# Substitutions in a minibinder against a TfoX N-terminal domain-containing protein

The target was a TfoX N-terminal domain-containing protein from Paracoccus.

Target sequence: MARDARLEGAMRRDLGALPGLTERPMFGGLCFLLNRHMLCAIRQEGAMVRVGPARQAKVLAMTDVAPMIHQGRPSAGRVWLAGDSLSDDKTRARLAARAPETVRALPPKE

Starting binder sequence: RRRRRRRFKRKLMKFMRKRYKELIKKNGRKPTEDELHKVVMEFLGEEDYSEFDLDDLVDIILEVVDYFKSL

This is the structural model for those sequences.
Amino acid sequence: MARDARLEGAMRRDLGALPGLTERPMFGGLCFLLNRHMLCAIRQEGAMVRVGPARQAKVLAMTDVAPMIHQGRPSAGRVWLAGDSLSDDKTRARLAARAPETVRALPPKE
Amino acid sequence: RRRRRRRFKRKLMKFMRKRYKELIKKNGRKPTEDELHKVVMEFLGEEDYSEFDLDDLVDIILEVVDYFKSL
């Protein structure tokens, strides 16, 4: 259970050069953050992606997308994608385009 | 909520301080960031963090890891 450098690299390319984008190891994978808000976390078995409350229902209707479970409870505005789903360039690019929009709408962190 | 955040962070700091010293003694060098995050995962496996939103948990973890990286 470890990092997936291929998926990390693909996501990095899709996110591009966003001001305030950082990467930190976390939860056994790699976490992408924008202005200290978590965008996504990528591991070998899959990824958590922030999609926001407004888009969550639409994204959950996509094949192989599940609610993100945090300690036995759904985490609002977050989804889980199996590693195979992130290997699909179109699915990954769609999610990478939406995640920054959601984070930019969040209050600034102190 | 702030009291619980401070208590949780203090517990993590204490756990990390002990493991940091042990890792230096074992490996003869400062722990890497990846090794520090492995210690965080050990802590989370033994602690109840259900009260914290994922964003809050990430903030606490990064504050502690950054502290130990700076030593």
């Amino acid at each position: 259970m470890a990092r997936d450098a291929r998926l990390e690299g693909a996501m990095r390319r899709d996110l591009g050069a966003l001001p305030g984008l950082t990467e930190r190891p976390m939860f056994g994978g790699l976490c992408f953050l924008l202005n200290r808000h978590m965008l996504c976390a990528i591991r070998q078995e899959g990824a958590m992606v922030r999609v926001g409350p407004a888009r969550q229902a639409k994204v959950l209707a996509m094949t192989d997308v599940a609610p993100m479970i945090h300690q036995g409870r759904p985490s609002a505005g977050r989804v889980w994608l199996a590693g195979d789903s992130l290997s699909d360039d179109k699915t990954r690019a769609r999610l990478a385009a939406r995640a920054p929009e959601t984070v930019r709408a969040l209050p600034p962190k102190e | 909520r702030r009291r619980r955040r401070r208590r949780f962070k203090r517990k993590l700091m204490k756990f990390m301080r002990k493991r940091y010293k042990e890792l230096i003694k074992k490996n003869g060098r400062k722990p890497t960031e990846d090794e520090l995050h492995k210690v965080v995962m050990e802590f989370l496996g033994e602690e109840d963090y259900s009260e914290f939103d994922l964003d809050d948990l990430v903030d606490i973890i990064l504050e502690v890891v950054d502290y130990f990286k700076s030593l």

All structures and outcomes here were computed rather than measured, so real binding may differ.

## 1. Ser50Tyr

Ser50, in a binder loop, lay against target Gln71 and shared a backbone hydrogen bond with it. With tyrosine there, predicted affinity was essentially unchanged, and the starting design remained the baseline. Tyr50 kept the same contacts, which probably depended little on the side chain.

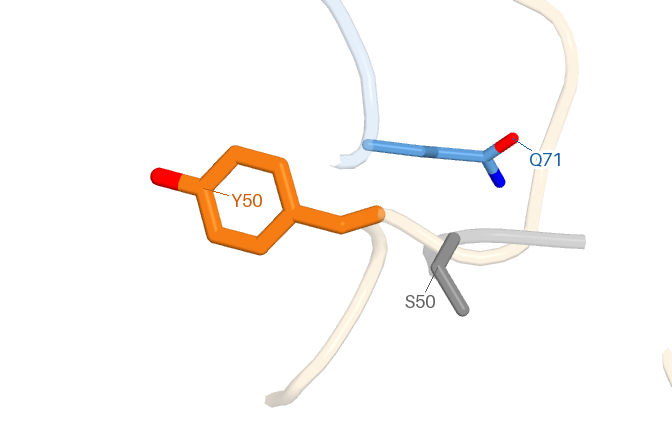
Ser50Tyr beside target Gln71, with the old side chain in gray, the new one in orange and the target in blue. Throughout, dashed lines are the polar contacts of just the one model drawn; the text counts only contacts that most of the models share.

## 2. Tyr49Phe, Asp55Glu and Lys69Asp

The binder's loop residue Tyr49 rested on target His70 and Gln71. In binder helix 3, Asp55 formed salt bridges with target Arg50 and Arg78, while Lys69 sat near the like-charged target Arg24.

Predicted affinity decreased, and the mutant was set aside. Phe49 only grazed its partners, Glu55 added a bridge to target Lys109, and Asp69 had no stable contact. Looser loop packing may have outweighed the apparently better charge pairing, but no substitution could be blamed individually.

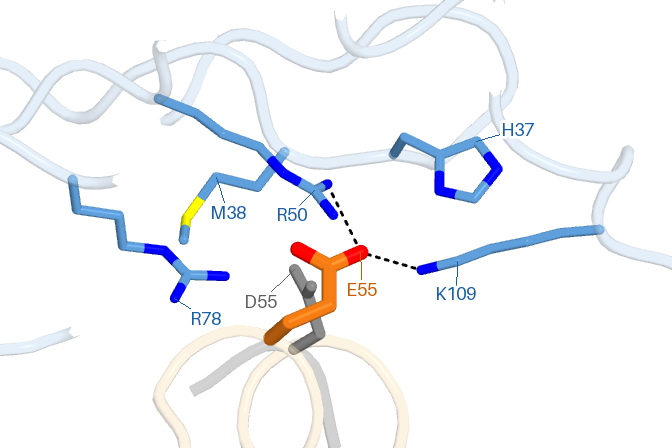
Asp55Glu with target Arg50, Arg78 and Lys109.

## 3. Glu33Phe

Glu33, in binder helix 2, formed a salt bridge with target Arg24 and touched target Pro25. Phenylalanine caused a large decrease in predicted affinity and was discarded. The mutant could not be placed reliably on the target, plausibly because a bulky, uncharged ring could not replace a carboxylate beside arginine.

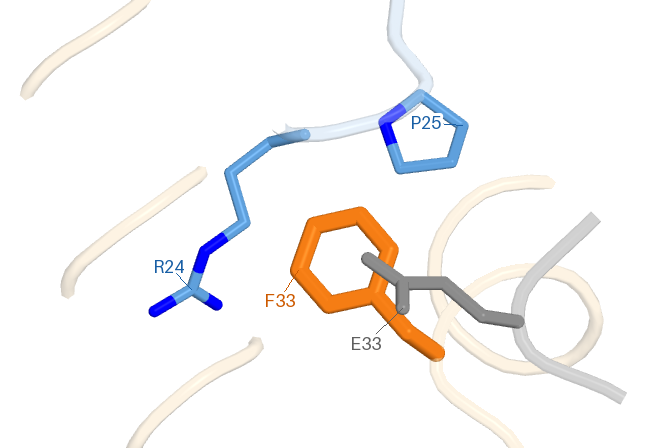
Glu33Phe with target Arg24 and Pro25.

## 4. Arg2Lys

Arg2, in binder helix 1, had no lasting contact with the target. Predicted affinity held level with lysine, and the baseline stood. Lys2 found no partner either, so this charge-preserving swap probably had little to disturb.

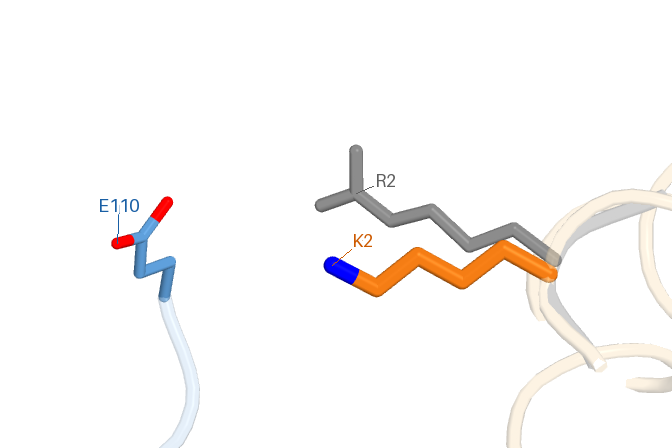
Arg2Lys with target Glu110.

## 5. Tyr49Phe

This substitution removed only the hydroxyl from binder Tyr49, which leaned on target His70 and Gln71. Predicted affinity stayed about the same, and tyrosine was retained. Phe49 packed against the same residues, suggesting that the hydroxyl was dispensable. The decrease in mutant 2 therefore probably involved Asp55Glu, Lys69Asp or the combination of substitutions.

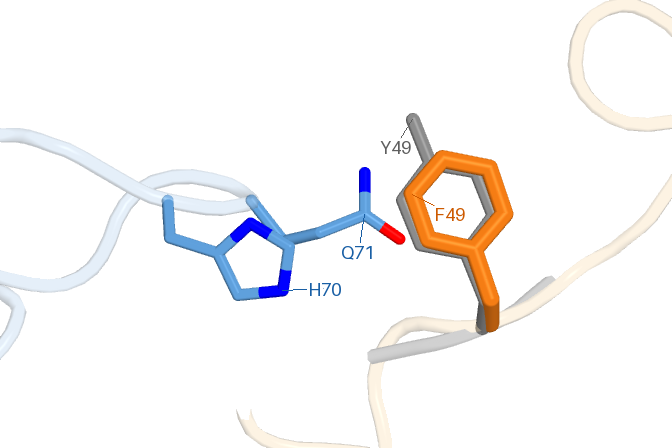
Tyr49Phe with target His70 and Gln71.

## 6. Tyr49Arg, Leu57Asp and Leu62Asn

Binder Tyr49 contacted target His70 and Gln71. In binder helix 3, Leu57 brushed target Phe27 and His70, and Leu62 lay against target Arg24 and Met26.

Predicted affinity decreased sharply, and none of the substitutions was kept. No dependable binding arrangement emerged. Polar replacements for the leucines may have suited the nonpolar surface of target Met26 and Phe27 poorly, although the new arginine could also have contributed.

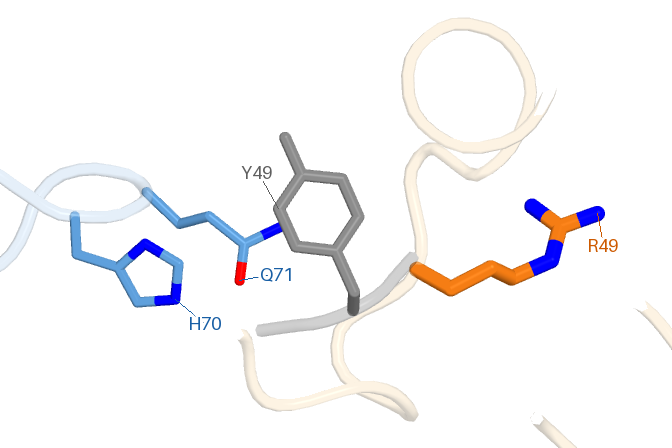
Tyr49Arg laid onto the baseline's pose, with target His70 and Gln71.

## 7. Glu33Met, Val58Phe and Leu62Trp

Binder Glu33 paired with target Arg24. Binder Val58, in helix 3, nestled among target Met26, Phe27 and Met38, and binder Leu62 touched target Arg24 and Met26.

The result was a large decrease in predicted affinity, so the baseline stayed. The mutant's position on the target was uncertain. The larger rings might have crowded the interface, while losing the charge at position 33, as in mutant 3, offered another explanation.

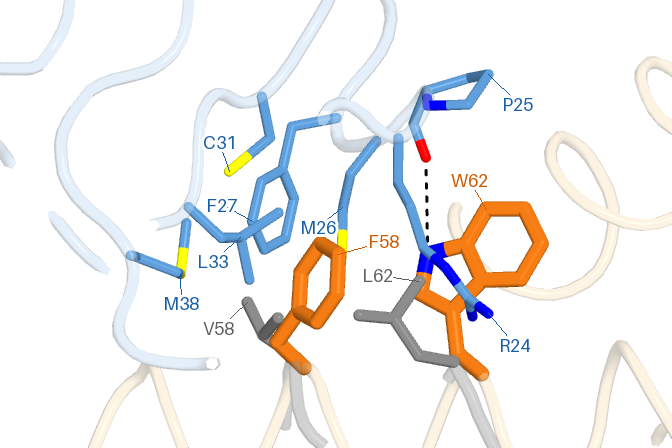
Val58Phe and Leu62Trp with target Arg24, Met26, Phe27 and Met38.

## 8. Asp34Glu

Asp34, in binder helix 2, made a salt bridge with target Arg3. Lengthening it to glutamate left predicted affinity much as before, and the substitution was not adopted. Glu34 preserved the bridge and reached target Pro25, apparently to little benefit.

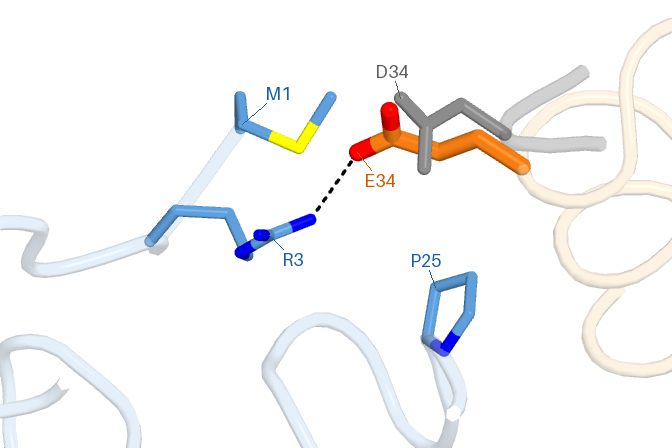
Asp34Glu with target Met1, Arg3 and Pro25.

## 9. Asp34Ser

Serine removed the charge through which binder Asp34 paired with target Arg3. There was no appreciable change in predicted affinity, and aspartate stayed. Ser34 merely skimmed target Pro25, while binder Ile61 gained contact with target Met26. Together, the mutants at position 34 suggested that this salt bridge was worth little, as is common for ion pairs exposed to water.

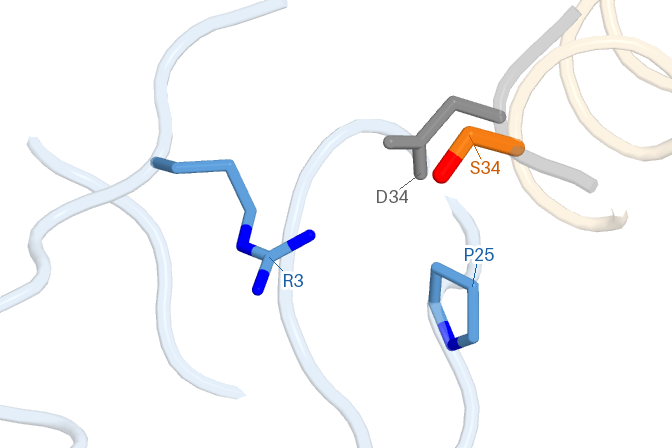
Asp34Ser with target Arg3 and Pro25.

## 10. His37Trp, Asp55Glu and Leu62Glu

His37, in binder helix 2, rested on target Pro25 and Met26 and hydrogen-bonded to the proline's backbone. Binder Asp55 bridged to target Arg50 and Arg78, and binder Leu62 contacted target Arg24 and Met26.

Predicted affinity decreased steeply, and the mutant was dropped. Without a reliably modelled complex, the cause remained open. As in mutants 6 and 7, Leu62 had been replaced, hinting that its fit mattered, but it was never changed alone.

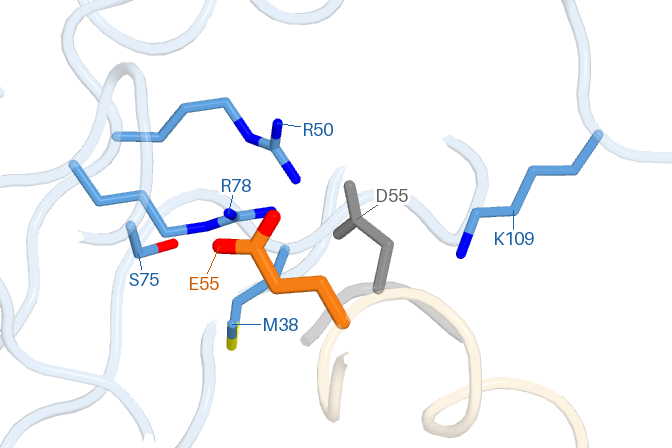
Asp55Glu laid onto the baseline's pose, with target Arg50, Arg78 and Lys109.

## 11. Glu63Asp

Glu63, in binder helix 3, had no consistent partner on the target. Shortening it to aspartate increased predicted affinity, and this mutant became the baseline.

Asp63 formed a salt bridge with target Arg36. That arginine also gained a backbone hydrogen bond with binder Asp59, packing with binder Leu62 and a bridge to binder Asp66, although binder Asp53 lost its bridge to target Arg78. Since the charge was unchanged, the benefit probably came from geometry, with the shorter acid holding Arg36 close to the helix.

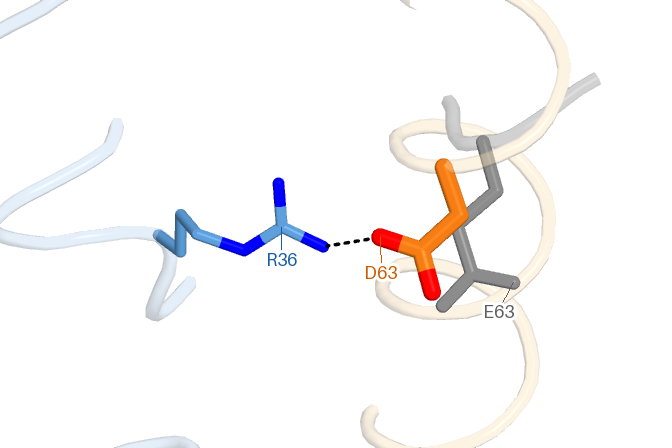
Glu63Asp with target Arg36.

## 12. Asp66Glu

Asp66, in binder helix 3, now bridged to target Arg24 and Arg36. Glutamate gave about the same predicted affinity and was not carried forward. Glu66 had no persistent contact, binder His37 lost its hydrogen bond to target Pro25, and binder Ile61 picked up target Met26. The contacts did not explain why the losses cost so little.

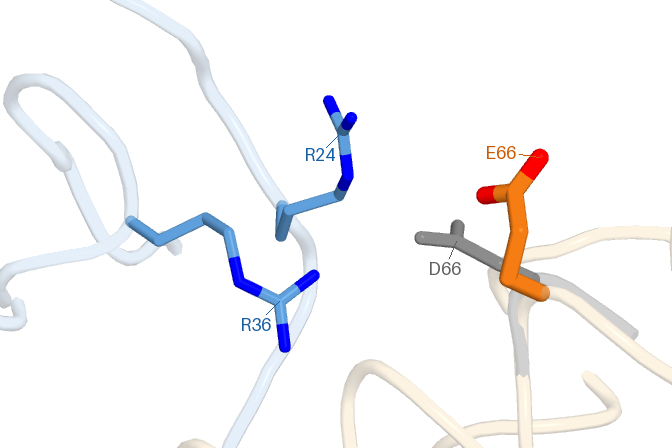
Asp66Glu with target Arg24 and Arg36.

## 13. His37Tyr

Binder His37 lay on target Pro25 and Met26, with a hydrogen bond to the Pro25 backbone. Predicted affinity hardly moved with tyrosine, leaving the baseline in place. Tyr37 kept the packing, extended it to target Arg24 and hydrogen-bonded to that residue instead. Binder Glu33 stopped packing against Arg24, so gains and losses may have cancelled.

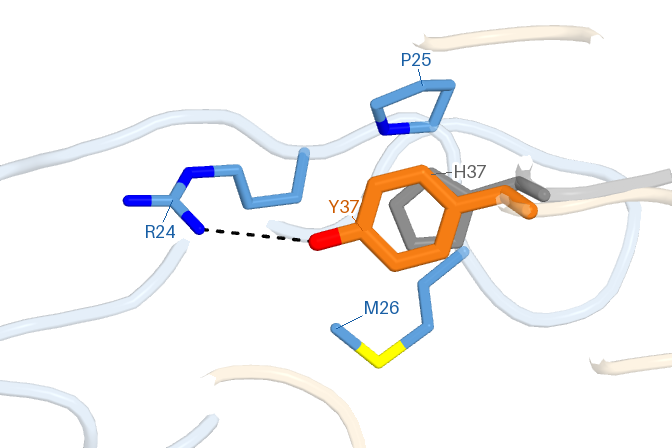
His37Tyr with target Arg24, Pro25 and Met26.

## 14. His37Tyr, Tyr49Thr and Ile61Thr

Binder His37 contacted target Pro25 and Met26. Binder Tyr49 rested on target His70 and Gln71, hydrogen-bonding to the latter, and Ile61, in binder helix 3, touched target Phe27.

Predicted affinity increased, and all three substitutions entered the baseline. Tyr37 engaged target Arg24 as before, and Thr61 lay against target Met26. Thr49 made backbone and side-chain hydrogen bonds with target His70 and Gln71, and binder Glu47 and Ser50 gained backbone hydrogen bonds with that glutamine. Binder Asp34 lost its bridge to target Arg3.

The small, polar threonine may have let the binder and target loops fit more closely. His37Tyr alone had been neutral, so one or both threonines probably mattered, but their effects were not separated.

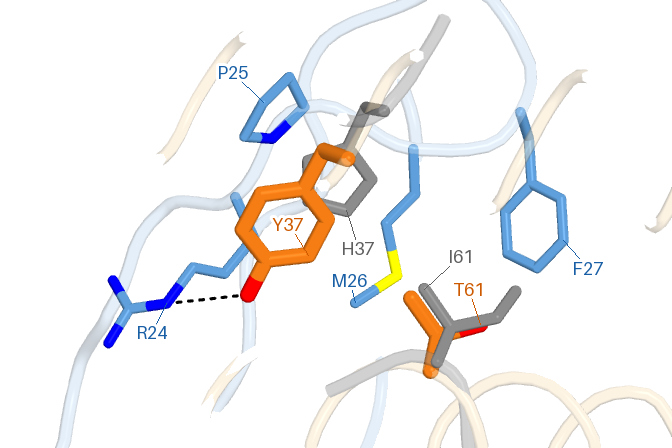
His37Tyr and Ile61Thr with target Arg24, Pro25, Met26 and Phe27.

## 15. Leu54Ser

Leu54, in binder helix 3, sat against target Met48, His70 and Arg78. With serine, predicted affinity decreased greatly, so the baseline kept leucine. Ser54 hydrogen-bonded to Arg78 but gave up the packing, and the bridge from binder Glu33 to target Arg24 was among the contacts lost elsewhere. A hydrogen bond apparently could not compensate for leaving a partly nonpolar pocket unfilled.

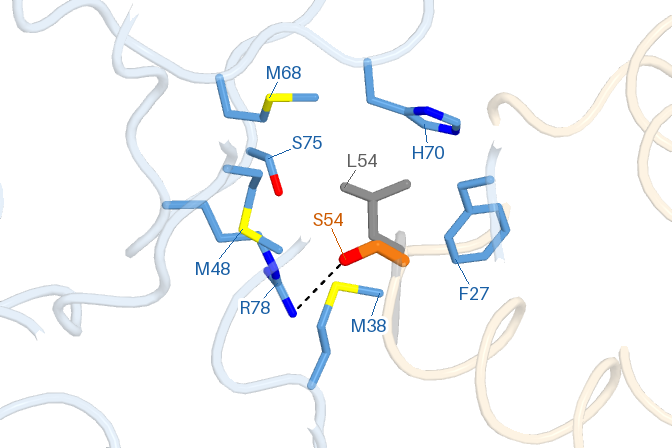
Leu54Ser with target Phe27, Met38, Met48, His70 and Arg78.

## 16. Leu54Tyr

Tyrosine replaced binder Leu54, the neighbour of target Met48, His70 and Arg78. An increase in predicted affinity made this mutant the baseline.

Tyr54 retained those partners and also reached target Phe27, Met38, Met68 and Ser75, while binder Leu57 settled against Phe27. Aromatic rings pack well with methionine and with other rings. Fuller occupation of the pocket probably outweighed losses elsewhere, including the hydrogen bond between binder Asp59 and target Arg36.

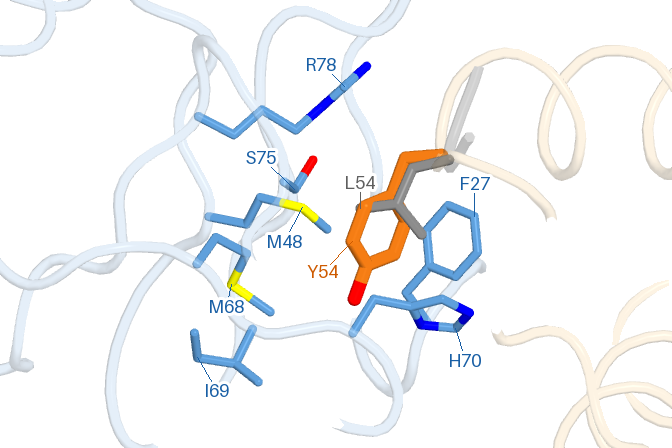
Leu54Tyr with target Phe27, Met48, Met68, His70, Ser75 and Arg78.

## 17. Tyr54Phe

This substitution removed the hydroxyl from binder Tyr54, which touched target Phe27, Met38, Met48, Met68, His70, Ser75 and Arg78. Predicted affinity decreased, and tyrosine was kept.

Phe54 no longer reached Met68, His70 or Ser75. Binder Leu57 also lost contact with target His70, and binder Asp66 its bridge to target Arg36. No hydrogen bond to the target had been seen for the hydroxyl, so its value may have lain in extra reach toward the pocket's more polar side.

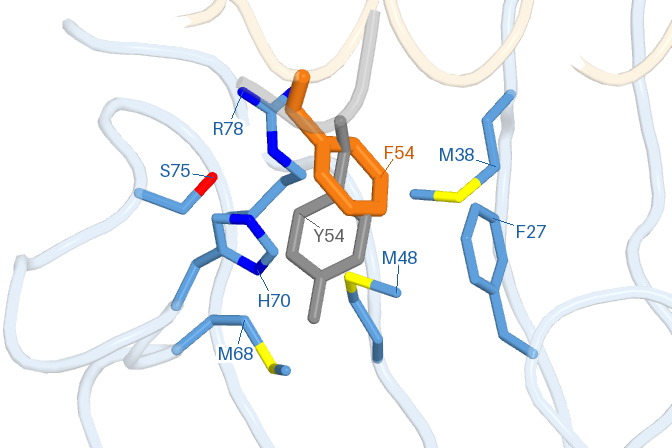
Tyr54Phe with target Phe27, Met38, Met48, Met68, His70, Ser75 and Arg78.

## What the predictions favored

The best design was mutant 16, carrying His37Tyr, Tyr49Thr, Leu54Tyr, Ile61Thr and Glu63Asp. Its interface was confidently modelled, and its predicted affinity had increased greatly over the start.

Final binder sequence: RRRRRRRFKRKLMKFMRKRYKELIKKNGRKPTEDELYKVVMEFLGEEDTSEFDYDDLVDITLDVVDYFKSL

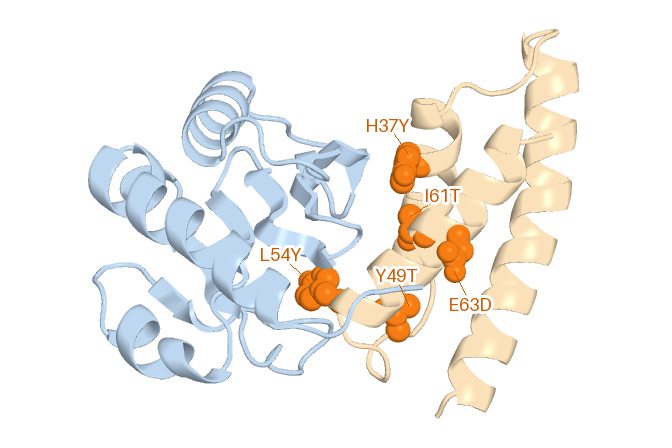
The final complex, with the target in pale blue, the binder in pale orange and the side chains that differ from the start as orange spheres.

The predictions favored a well-filled, largely nonpolar centre. At binder position 54, tyrosine suited the methionine-rich pocket better than leucine or phenylalanine, and far better than serine. Binder Tyr37, Met41, Leu57, Val58, Thr61 and Leu62 covered the patch around target Met26 and Phe27. Alongside, the binder loop hydrogen-bonded to target His70 and Gln71, with the small, polar Thr49 favored as part of a combination.

Acidic binder residues met the target's surrounding positive charges: Glu33 paired with target Arg24, Asp55 with target Arg50 and Arg78, Asp59 with target Lys109, and Asp63 and Asp66 with target Arg36. The shorter acid was preferred at binder position 63, whereas positions 2, 34, 50 and 66 tolerated the substitutions tried.

The predictions argued against a small polar residue at binder position 54, a hydrophobic replacement for binder Glu33, and combinations that put polar or much bulkier side chains in place of binder Leu57, Val58 and Leu62.